Editing a nanobody against a Sphingomonas tail fiber domain

The target was the gp53-like C-terminal domain-containing putative tail fiber protein from Sphingomonas.

Target sequence: MHRIDTSGATVDNKFKASPAPATQIGPDWMNAVQEELAKLVEDPTGGSTALVKANNGQVLAAVLAMIGREATARTAAITAAINALAERRQVGVYSGLLTAPTTLMITFPVAFPSGSVLSIVATEINATASASRDNWVQIMSYDETGFTVVVQGSATGGSQSIDGFHWHAELV

Starting nanobody, numbered sequentially: EVKLVESGGGLVQPGGSLRLSCAASGSGSDFNVMGWYRQTPGKQRDLVADIFRSGRASYGDSVKGRFTISRDNTKNTVYLQMNSLKPEDTAVYYCYGLNSYRPAYWGQGTQVTVSS

Predicted structure:
């Protein structure tokens, strides 16, 4: 595509009606404009469609098709990135009263790959008003589907409890 | 109701072997994790070993290399092969089963005594 360069064009290659002579339109400039629009509709990276004389919507359809392909590609890439992140790291919370000693299993929302080596941490949830904080969560064992914990305590004379725990699991 | 029944305990000389079994039955007895604790009088319960349905096993440091846990998922049964037994292994051995987000279910225990 090129700017108008026929007789009567301005010094910066624009159209004018005055002063005389007015800018003349020639076939070279008109064909250049036509071929740019035709390429947008026909090219596989554009509209990928043959020109149809009775269809005055083909340039718009080509732009929408290009936008649609990019939107699809971005959605697929975002989904793949989210899935890859979920495969590397998962987090959760167990909410509920656990009285030491208690052993339980936590299931991962999404299983890790078989044979994964994981780093798992857990931190208990305790009321701040507790007079003694001799309770803890011990990670005992795991596989790709979940992990086991023991809620421990050293208190004498009564049951000790926690209000749950936060946990993180990550591929090493 | 879920039931866990241990068997295979007894008296054995140091260096000997025993095989414990624990059969799980009842609704909900298809446990994700099965395992063994042991209790020596006057001491806290000791985690011996556990095994996931996948076959992944974990062991306490004091039994690693001497004990082997295995499970038969078709029979809902867990086994503990105990080799090179020491007097320190004398305890009541408790089977347990875990399902996600529930406290463990326990068996009644089986006595293992290692003495000359």
């Amino acid at each position: 595509m090129h700017r108008i360069d026929t007789s009567g064009a301005t010094v910066d290659n624009k159209f004018k009606a005055s002063p005389a002579p007015a800018t003349q339109i020639g076939p070279d400039w008109m064909n250049a404009v036509q071929e740019e629009l035709a390429k947008l509709v026909e090219d596989p990276t554009g509209g990928s469609t043959a020109l149809v004389k009775a269809n005055n919507g083909q340039v718009l359809a080509a732009v929408l098709a290009m936008i649609g392909r990019e939107a699809t590609a971005r959605t697929a890439a975002i989904t793949a990135a989210i899935n890859a992140l979920a495969e590397r790291r998962q987090v959760g919370v167990y909410s509920g009263l656990l009285t030491a000693p208690t052993t339980l299993m936590i299931t991962f929302p999404v299983a890790f790959p078989s044979g994964s080596v994981l780093s798992i941490v857990a931190t208990e949830i305790n009321a701040t008003a507790s007079a003694s904080r001799d309770n803890w969560v011990q990670i005992m064992s795991y596989d790709e589907t979940g992990f086991t914990v023991v809620v421990q305590g050293s208190a004498t004379g009564g049951s000790q409890s926690i209000d749950g725990f936060h946990w993180h699991a990550e591929l090493v | 109701e879920v039931k866990l029944v241990e068997s295979g305990g007894g008296l054995v000389q140091p260096g000997g072997s025993l095989r414990l079994s624990c059969a799980a039955s009842g609704s909900g007895s298809d446990f994700n994790v099965m395992g063994w604790y042991r209790q020596t009088p006057g001491k806290q319960r000791d985690l011996v070993a556990d095994i996931f349905r996948s076959g992944r096993a974990s062991y306490g440091d004091s039994v690693k290399g001497r004990f082997t846990i295995s499970r038969d998922n078709t029979k809902n049964t867990v086994y503990l092969q105990m080799n090179s037994l020491k007097p320190e292994d004398t305890a009541v051995y408790y089977c347990y089963g875990l399902n996600s987000y529930r406290p463990a279910y326990w068996g009644q225990g089986t006595q293992v005594t290692v003495s000359s």

All structures and effects on binding here were computed, and none was measured.

Round 1. Changing the nanobody's serine 54 to threonine and tyrosine 101 to histidine was predicted to improve binding. In CDR2, Thr54 kept a hydroxyl and its hydrogen bond to target Asp143. In CDR3, the smaller His101 ring still lay against target Tyr94 and Ile106 and kept the backbone pairing with Met105, but lost a hydrogen bond to the Thr107 backbone. Binder Ser100 picked up such a bond, while binder Leu98 reached target Met105 and Pro103 reached target Thr102, suggesting a better-seated loop. Both edits entered the incumbent.

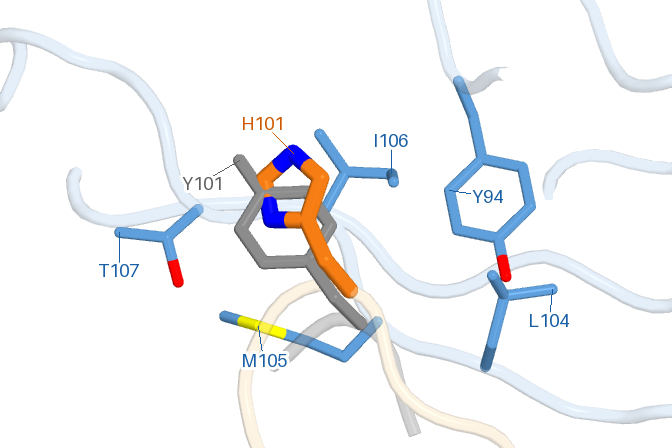
Tyrosine 101 to histidine near target Tyr94, Met105 and Ile106, with the old side chain gray, the new one orange and target residues blue. In every panel, a dashed line is a polar contact in that particular model; the text follows the consensus of the predictions, so the two can differ.

Round 2. Threonine 54 to asparagine, with proline 103 to glycine, was predicted to impair binding severely. No reliable pose emerged. Thr54 had bonded to target Asp143, and Pro103 had rested on target Thr102. Glycine removes both that ring and its restraint on the backbone, which may have loosened CDR3.

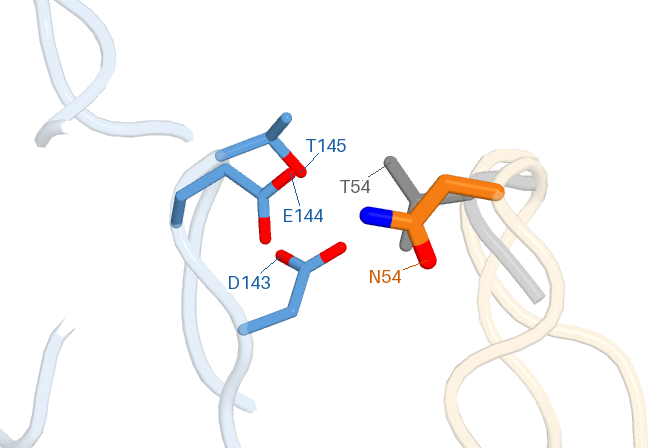
Threonine 54 to asparagine near target Asp143, overlaid on the incumbent's pose.

Round 3. Phenylalanine 52 to leucine, threonine 54 to isoleucine and leucine 98 to isoleucine together were predicted to impair binding greatly. The complex could not be placed with confidence. Phe52 in CDR2 had covered target Met105, Ser141 to Asp143 and Gly146 to Thr148, a patch leucine would probably fill less well. Ile54 had no hydroxyl for target Asp143, and Ile98 shifted a branch point beside the target's Thr103 to Met105 strand.

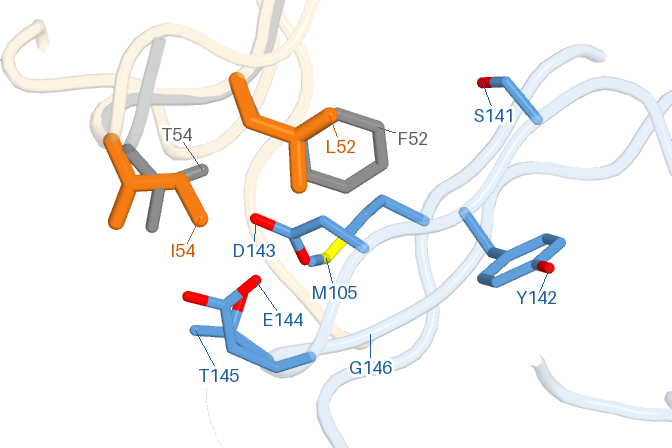
Phenylalanine 52 to leucine and threonine 54 to isoleucine near target Met105 and Asp143, overlaid on the incumbent's pose.

Round 4. Arginine 56 to tyrosine and asparagine 99 to arginine were predicted to impair binding. Arg56 in CDR2 had lain against target Tyr142 and Asp143, whereas tyrosine touched only Asp143 and offered the acid no positive charge. Binder position 99 only grazed target Met105 either way, making position 56 the likelier cause.

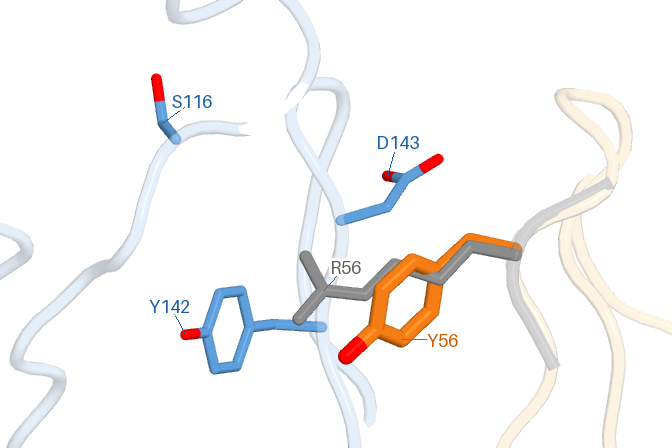
Arginine 56 to tyrosine beside target Tyr142 and Asp143.

Round 5. With leucine 98 to serine and serine 100 to alanine, the prediction was impaired binding. Ser98 traded packing on target Thr103, Leu104, Met105 and Thr148 for a hydrogen bond to the Met105 backbone. Ala100 could not keep serine's bonds to target Thr107. Binder Tyr37 also lost its bond to target Thr103, and His101 left target Tyr94. Shrinking both side chains may have left too little contact along this strand.

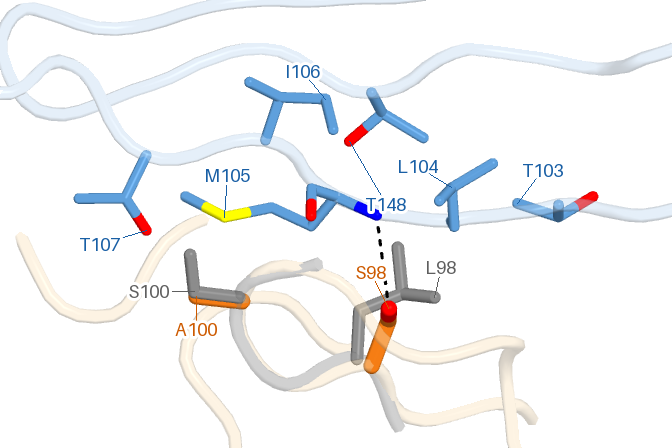
Leucine 98 to serine and serine 100 to alanine along target Thr103 to Thr107.

Round 6. Leucine 98 to asparagine plus alanine 104 to leucine was predicted to impair binding sharply. There was no trustworthy pose to inspect. Binder Ala104, in CDR3, had paired its backbone with target Thr103, and a bulkier side chain might obstruct that close approach. The polar replacement at 98 was not tested separately.

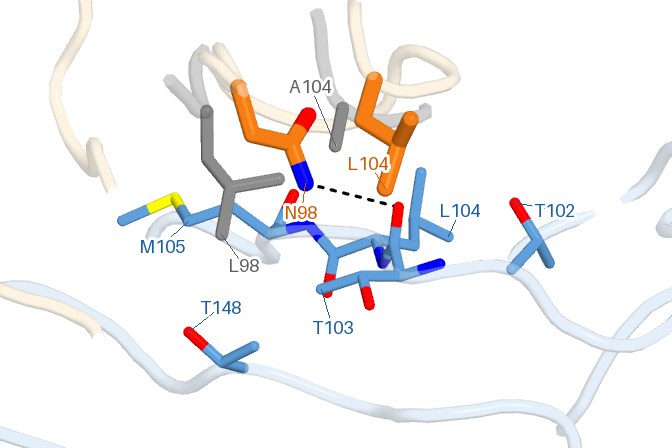
Leucine 98 to asparagine and alanine 104 to leucine near target Thr103 and Met105.

Round 7. Threonine 54 to serine and leucine 98 to tyrosine were predicted to impair binding heavily. The pose became uncertain. Ser54 had bonded to target Asp143 in the starting design, so suspicion fell on Tyr98, perhaps too large for the space against target Leu104, Met105 and Thr148.

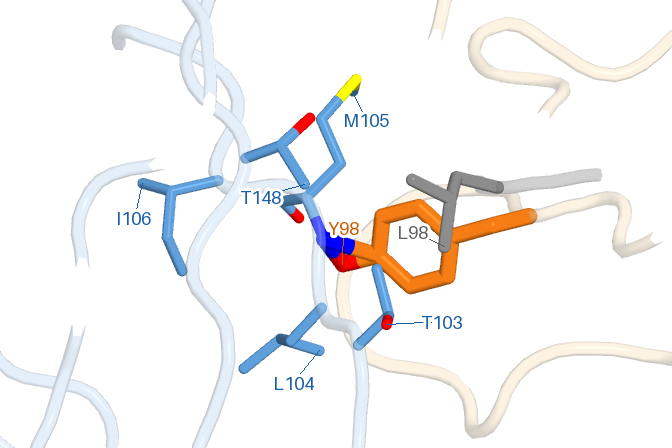
Leucine 98 to tyrosine near target Leu104, Met105 and Thr148.

Round 8. For serine 100 to threonine with proline 103 to threonine, binding was predicted to be greatly impaired. Binder Thr100 nevertheless kept the hydrogen bonds to target Thr107 and added packing, and binder Thr103 still touched target Thr102. These contacts did not explain the drop, though losing proline's stiffness was one possibility.

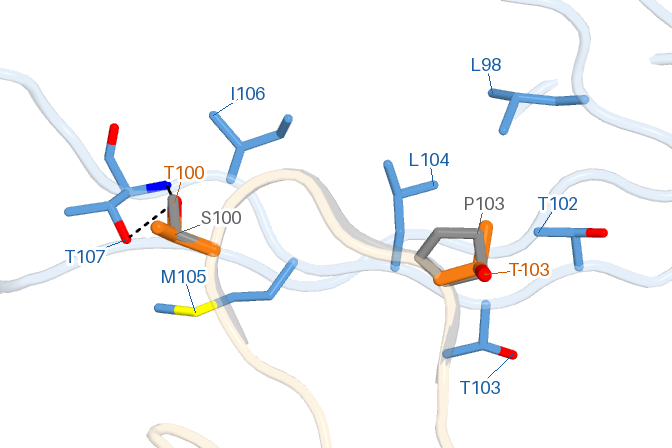
Serine 100 to threonine and proline 103 to threonine beside target Thr107 and Thr102.

Round 9. Arginine 56 to tyrosine, this time with leucine 98 to glutamine, was predicted to impair binding severely. Tyr56 had allowed a pose in round 4, but here none was dependable. A longer, polar side chain against target Leu104 and Met105 may have compounded the loss of arginine beside target Asp143.

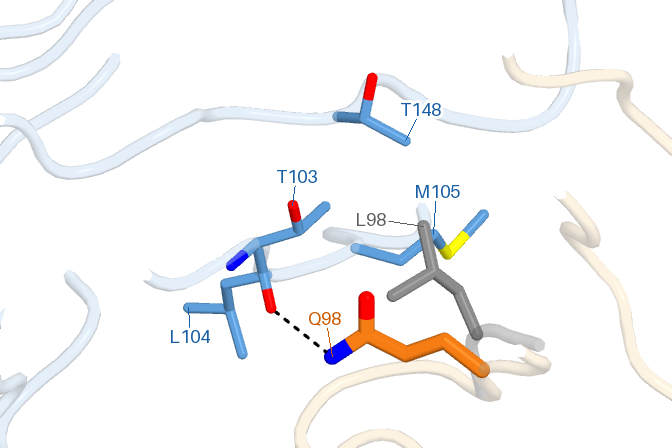
Leucine 98 to glutamine near target Leu104 and Met105.

Round 10. Combining arginine 56 to tyrosine, proline 103 to leucine and alanine 104 to valine was predicted to impair binding drastically. No convincing complex formed in the model. Besides removing the arginine at target Tyr142 and Asp143, the edits put bulkier residues where CDR3 met target Thr102 and Thr103, possibly disturbing the backbone pairing.

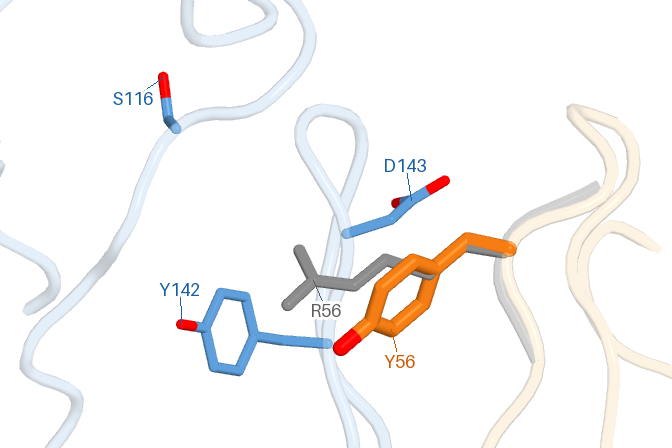
Arginine 56 to tyrosine near target Tyr142 and Asp143, overlaid on the incumbent's pose.

Round 11. Phenylalanine 52 to histidine, serine 100 to glutamine and arginine 102 to serine were predicted to impair binding greatly. The placement was unresolved. Histidine offered a smaller, more polar ring to the patch beside target Met105, and glutamine may have been too long next to target Thr107. Binder Arg102 had only brushed target Thr103 to Met105.

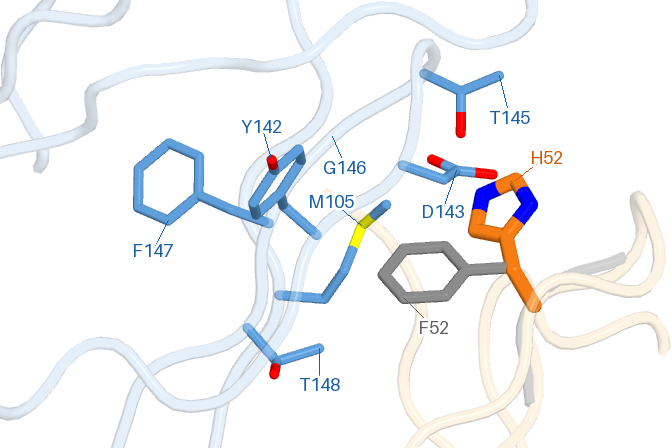
Phenylalanine 52 to histidine near target Met105, Tyr142 and Phe147, overlaid on the incumbent's pose.

Round 12. Together, phenylalanine 52 to asparagine, arginine 56 to leucine and serine 100 to alanine were predicted to impair binding badly. Again the pose was unreliable. CDR2 had lost both its broad ring and its positive charge over target Tyr142 and Asp143, which plausibly mattered more than the hydroxyl lost beside target Thr107.

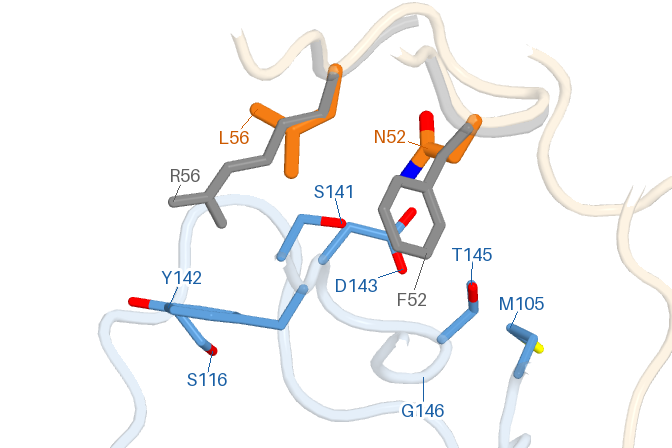
Phenylalanine 52 to asparagine and arginine 56 to leucine near target Tyr142 and Asp143, overlaid on the incumbent's pose.

Round 13. Aspartate 50 to tryptophan, histidine 101 to methionine and proline 103 to glutamate were predicted to impair binding severely. No credible pose remained. Asp50 in CDR2 had hydrogen-bonded to target Ser141, where tryptophan might be too bulky. CDR3 meanwhile lost the rings that had rested on target Tyr94, Ile106 and Thr102.

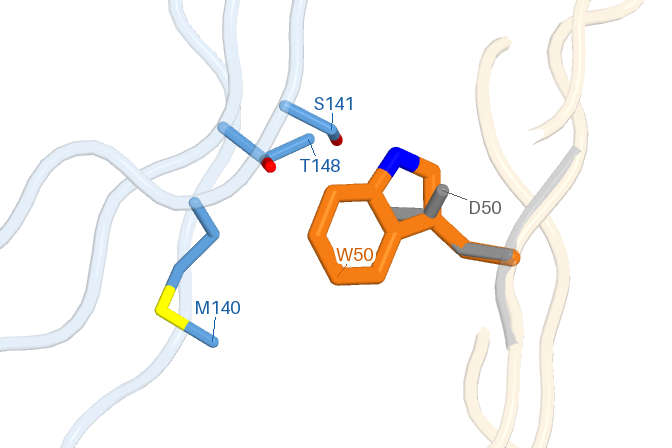
Aspartate 50 to tryptophan near target Met140 and Ser141, overlaid on the incumbent's pose.

Round 14. Phenylalanine 52 to asparagine with leucine 98 to tyrosine was predicted to impair binding sharply. The model gave no firm placement. Both original side chains had packed on target Met105 and Thr148, so the pair may have underfilled that surface at 52 while crowding it at 98.

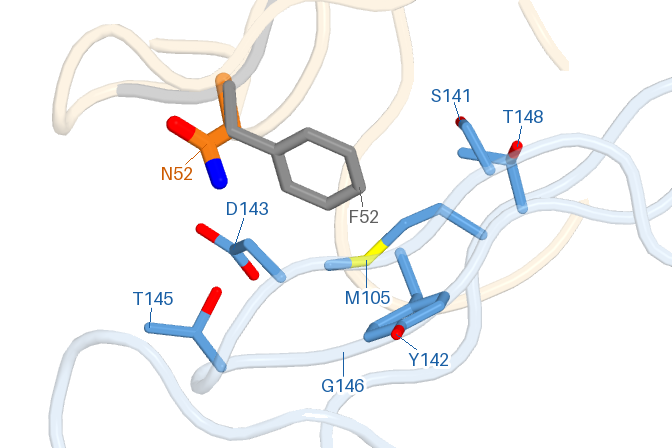
Phenylalanine 52 to asparagine near target Met105 and Thr148, overlaid on the incumbent's pose.

Round 15. Serine 58 to threonine, leucine 98 to asparagine and serine 100 to alanine were predicted to improve binding. With its extra methyl, Thr58 in CDR2 packed on target Ser141, which serine had only skimmed. Asn98, close to leucine in size, kept target Leu104 and Met105 but left Thr103 and Thr148. Ala100 packed on target Thr107 instead of hydrogen-bonding. In the binder framework, Tyr37 exchanged its bond to target Thr103 for packing on Met140 and Val150, and Gln44 bonded to target Gln152. Binder Val33 left target Thr148 and His101 left target Tyr94. A shift in seating may explain the gain, since Asn98 and Ala100 had each appeared in poorer combinations. All three edits joined the incumbent.

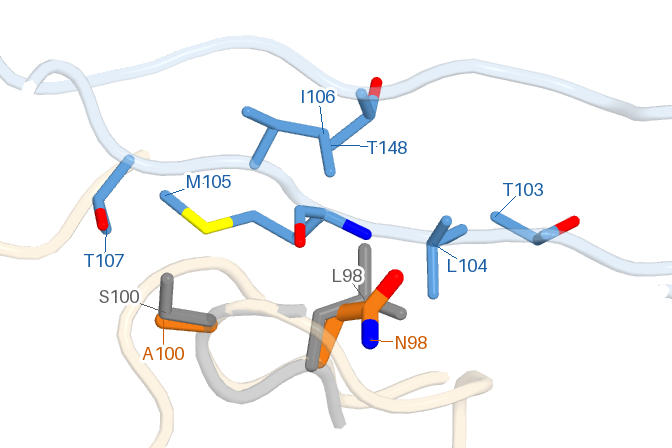
Leucine 98 to asparagine and serine 100 to alanine along target Thr103 to Thr107.

Round 16. Aspartate 50 to asparagine, asparagine 99 to valine and alanine 100 to phenylalanine were predicted to impair binding greatly. No pose could be trusted. Asn50 removed the charge from the group bonded to target Ser141, and Phe100 may have been too large against target Thr107. Binder Asn99 had hardly met target Met105.

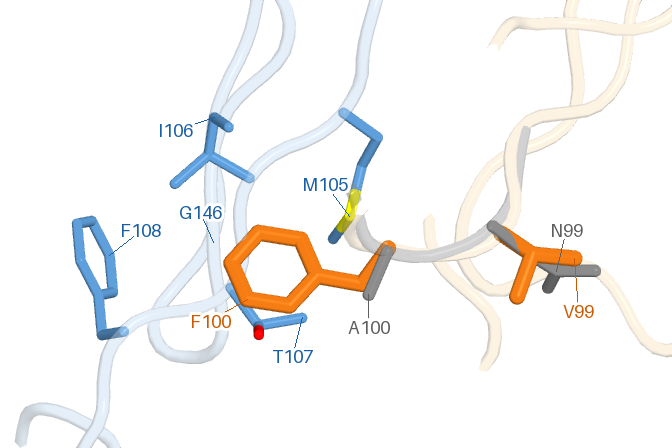
Alanine 100 to phenylalanine and asparagine 99 to valine near target Met105 and Thr107, overlaid on the incumbent's pose.

The best design came from round 15 and carried Thr54, Thr58, Asn98, Ala100 and His101. It was predicted to improve binding greatly over the start, with moderate confidence in the interface.

Final sequence: EVKLVESGGGLVQPGGSLRLSCAASGSGSDFNVMGWYRQTPGKQRDLVADIFRTGRATYGDSVKGRFTISRDNTKNTVYLQMNSLKPEDTAVYYCYGNNAHRPAYWGQGTQVTVSS

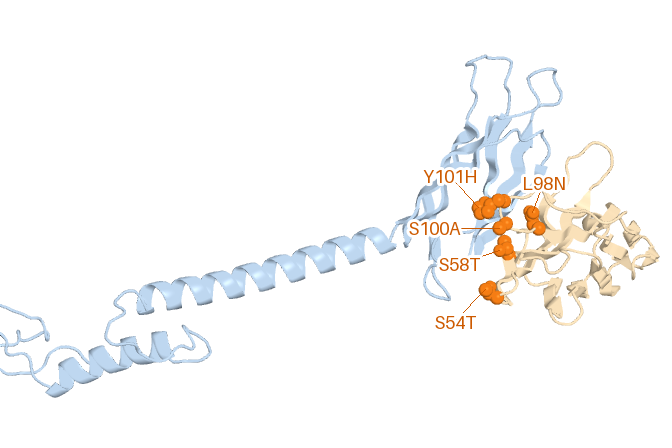
The final complex, with the target pale blue, the binder pale orange and the changed side chains as orange spheres.

No edit was tested alone, so these preferences are inferred. Around target Ser141 to Asp143, the predictions favor a CDR2 with a broad hydrophobic ring at 52, which also covers target Met105, and polar partners around it: Asp50 for Ser141, a hydroxyl at 54 for Asp143, and Arg56 for Tyr142, Asp143 and the Ser116 backbone. Thr58 adds packing on target Ser141, and framework Tyr37 and Leu47 cover target Met140.

Along target Thr102 to Thr107, they favor a compact CDR3 that pairs backbones through His101 and Ala104, with proline at 103, a small residue at 100, and leucine or, in the right company, asparagine at 98. They disfavor combinations that replace Asp50, Phe52, Arg56 or Pro103, or that add bulk at binder positions 98, 100 or 104.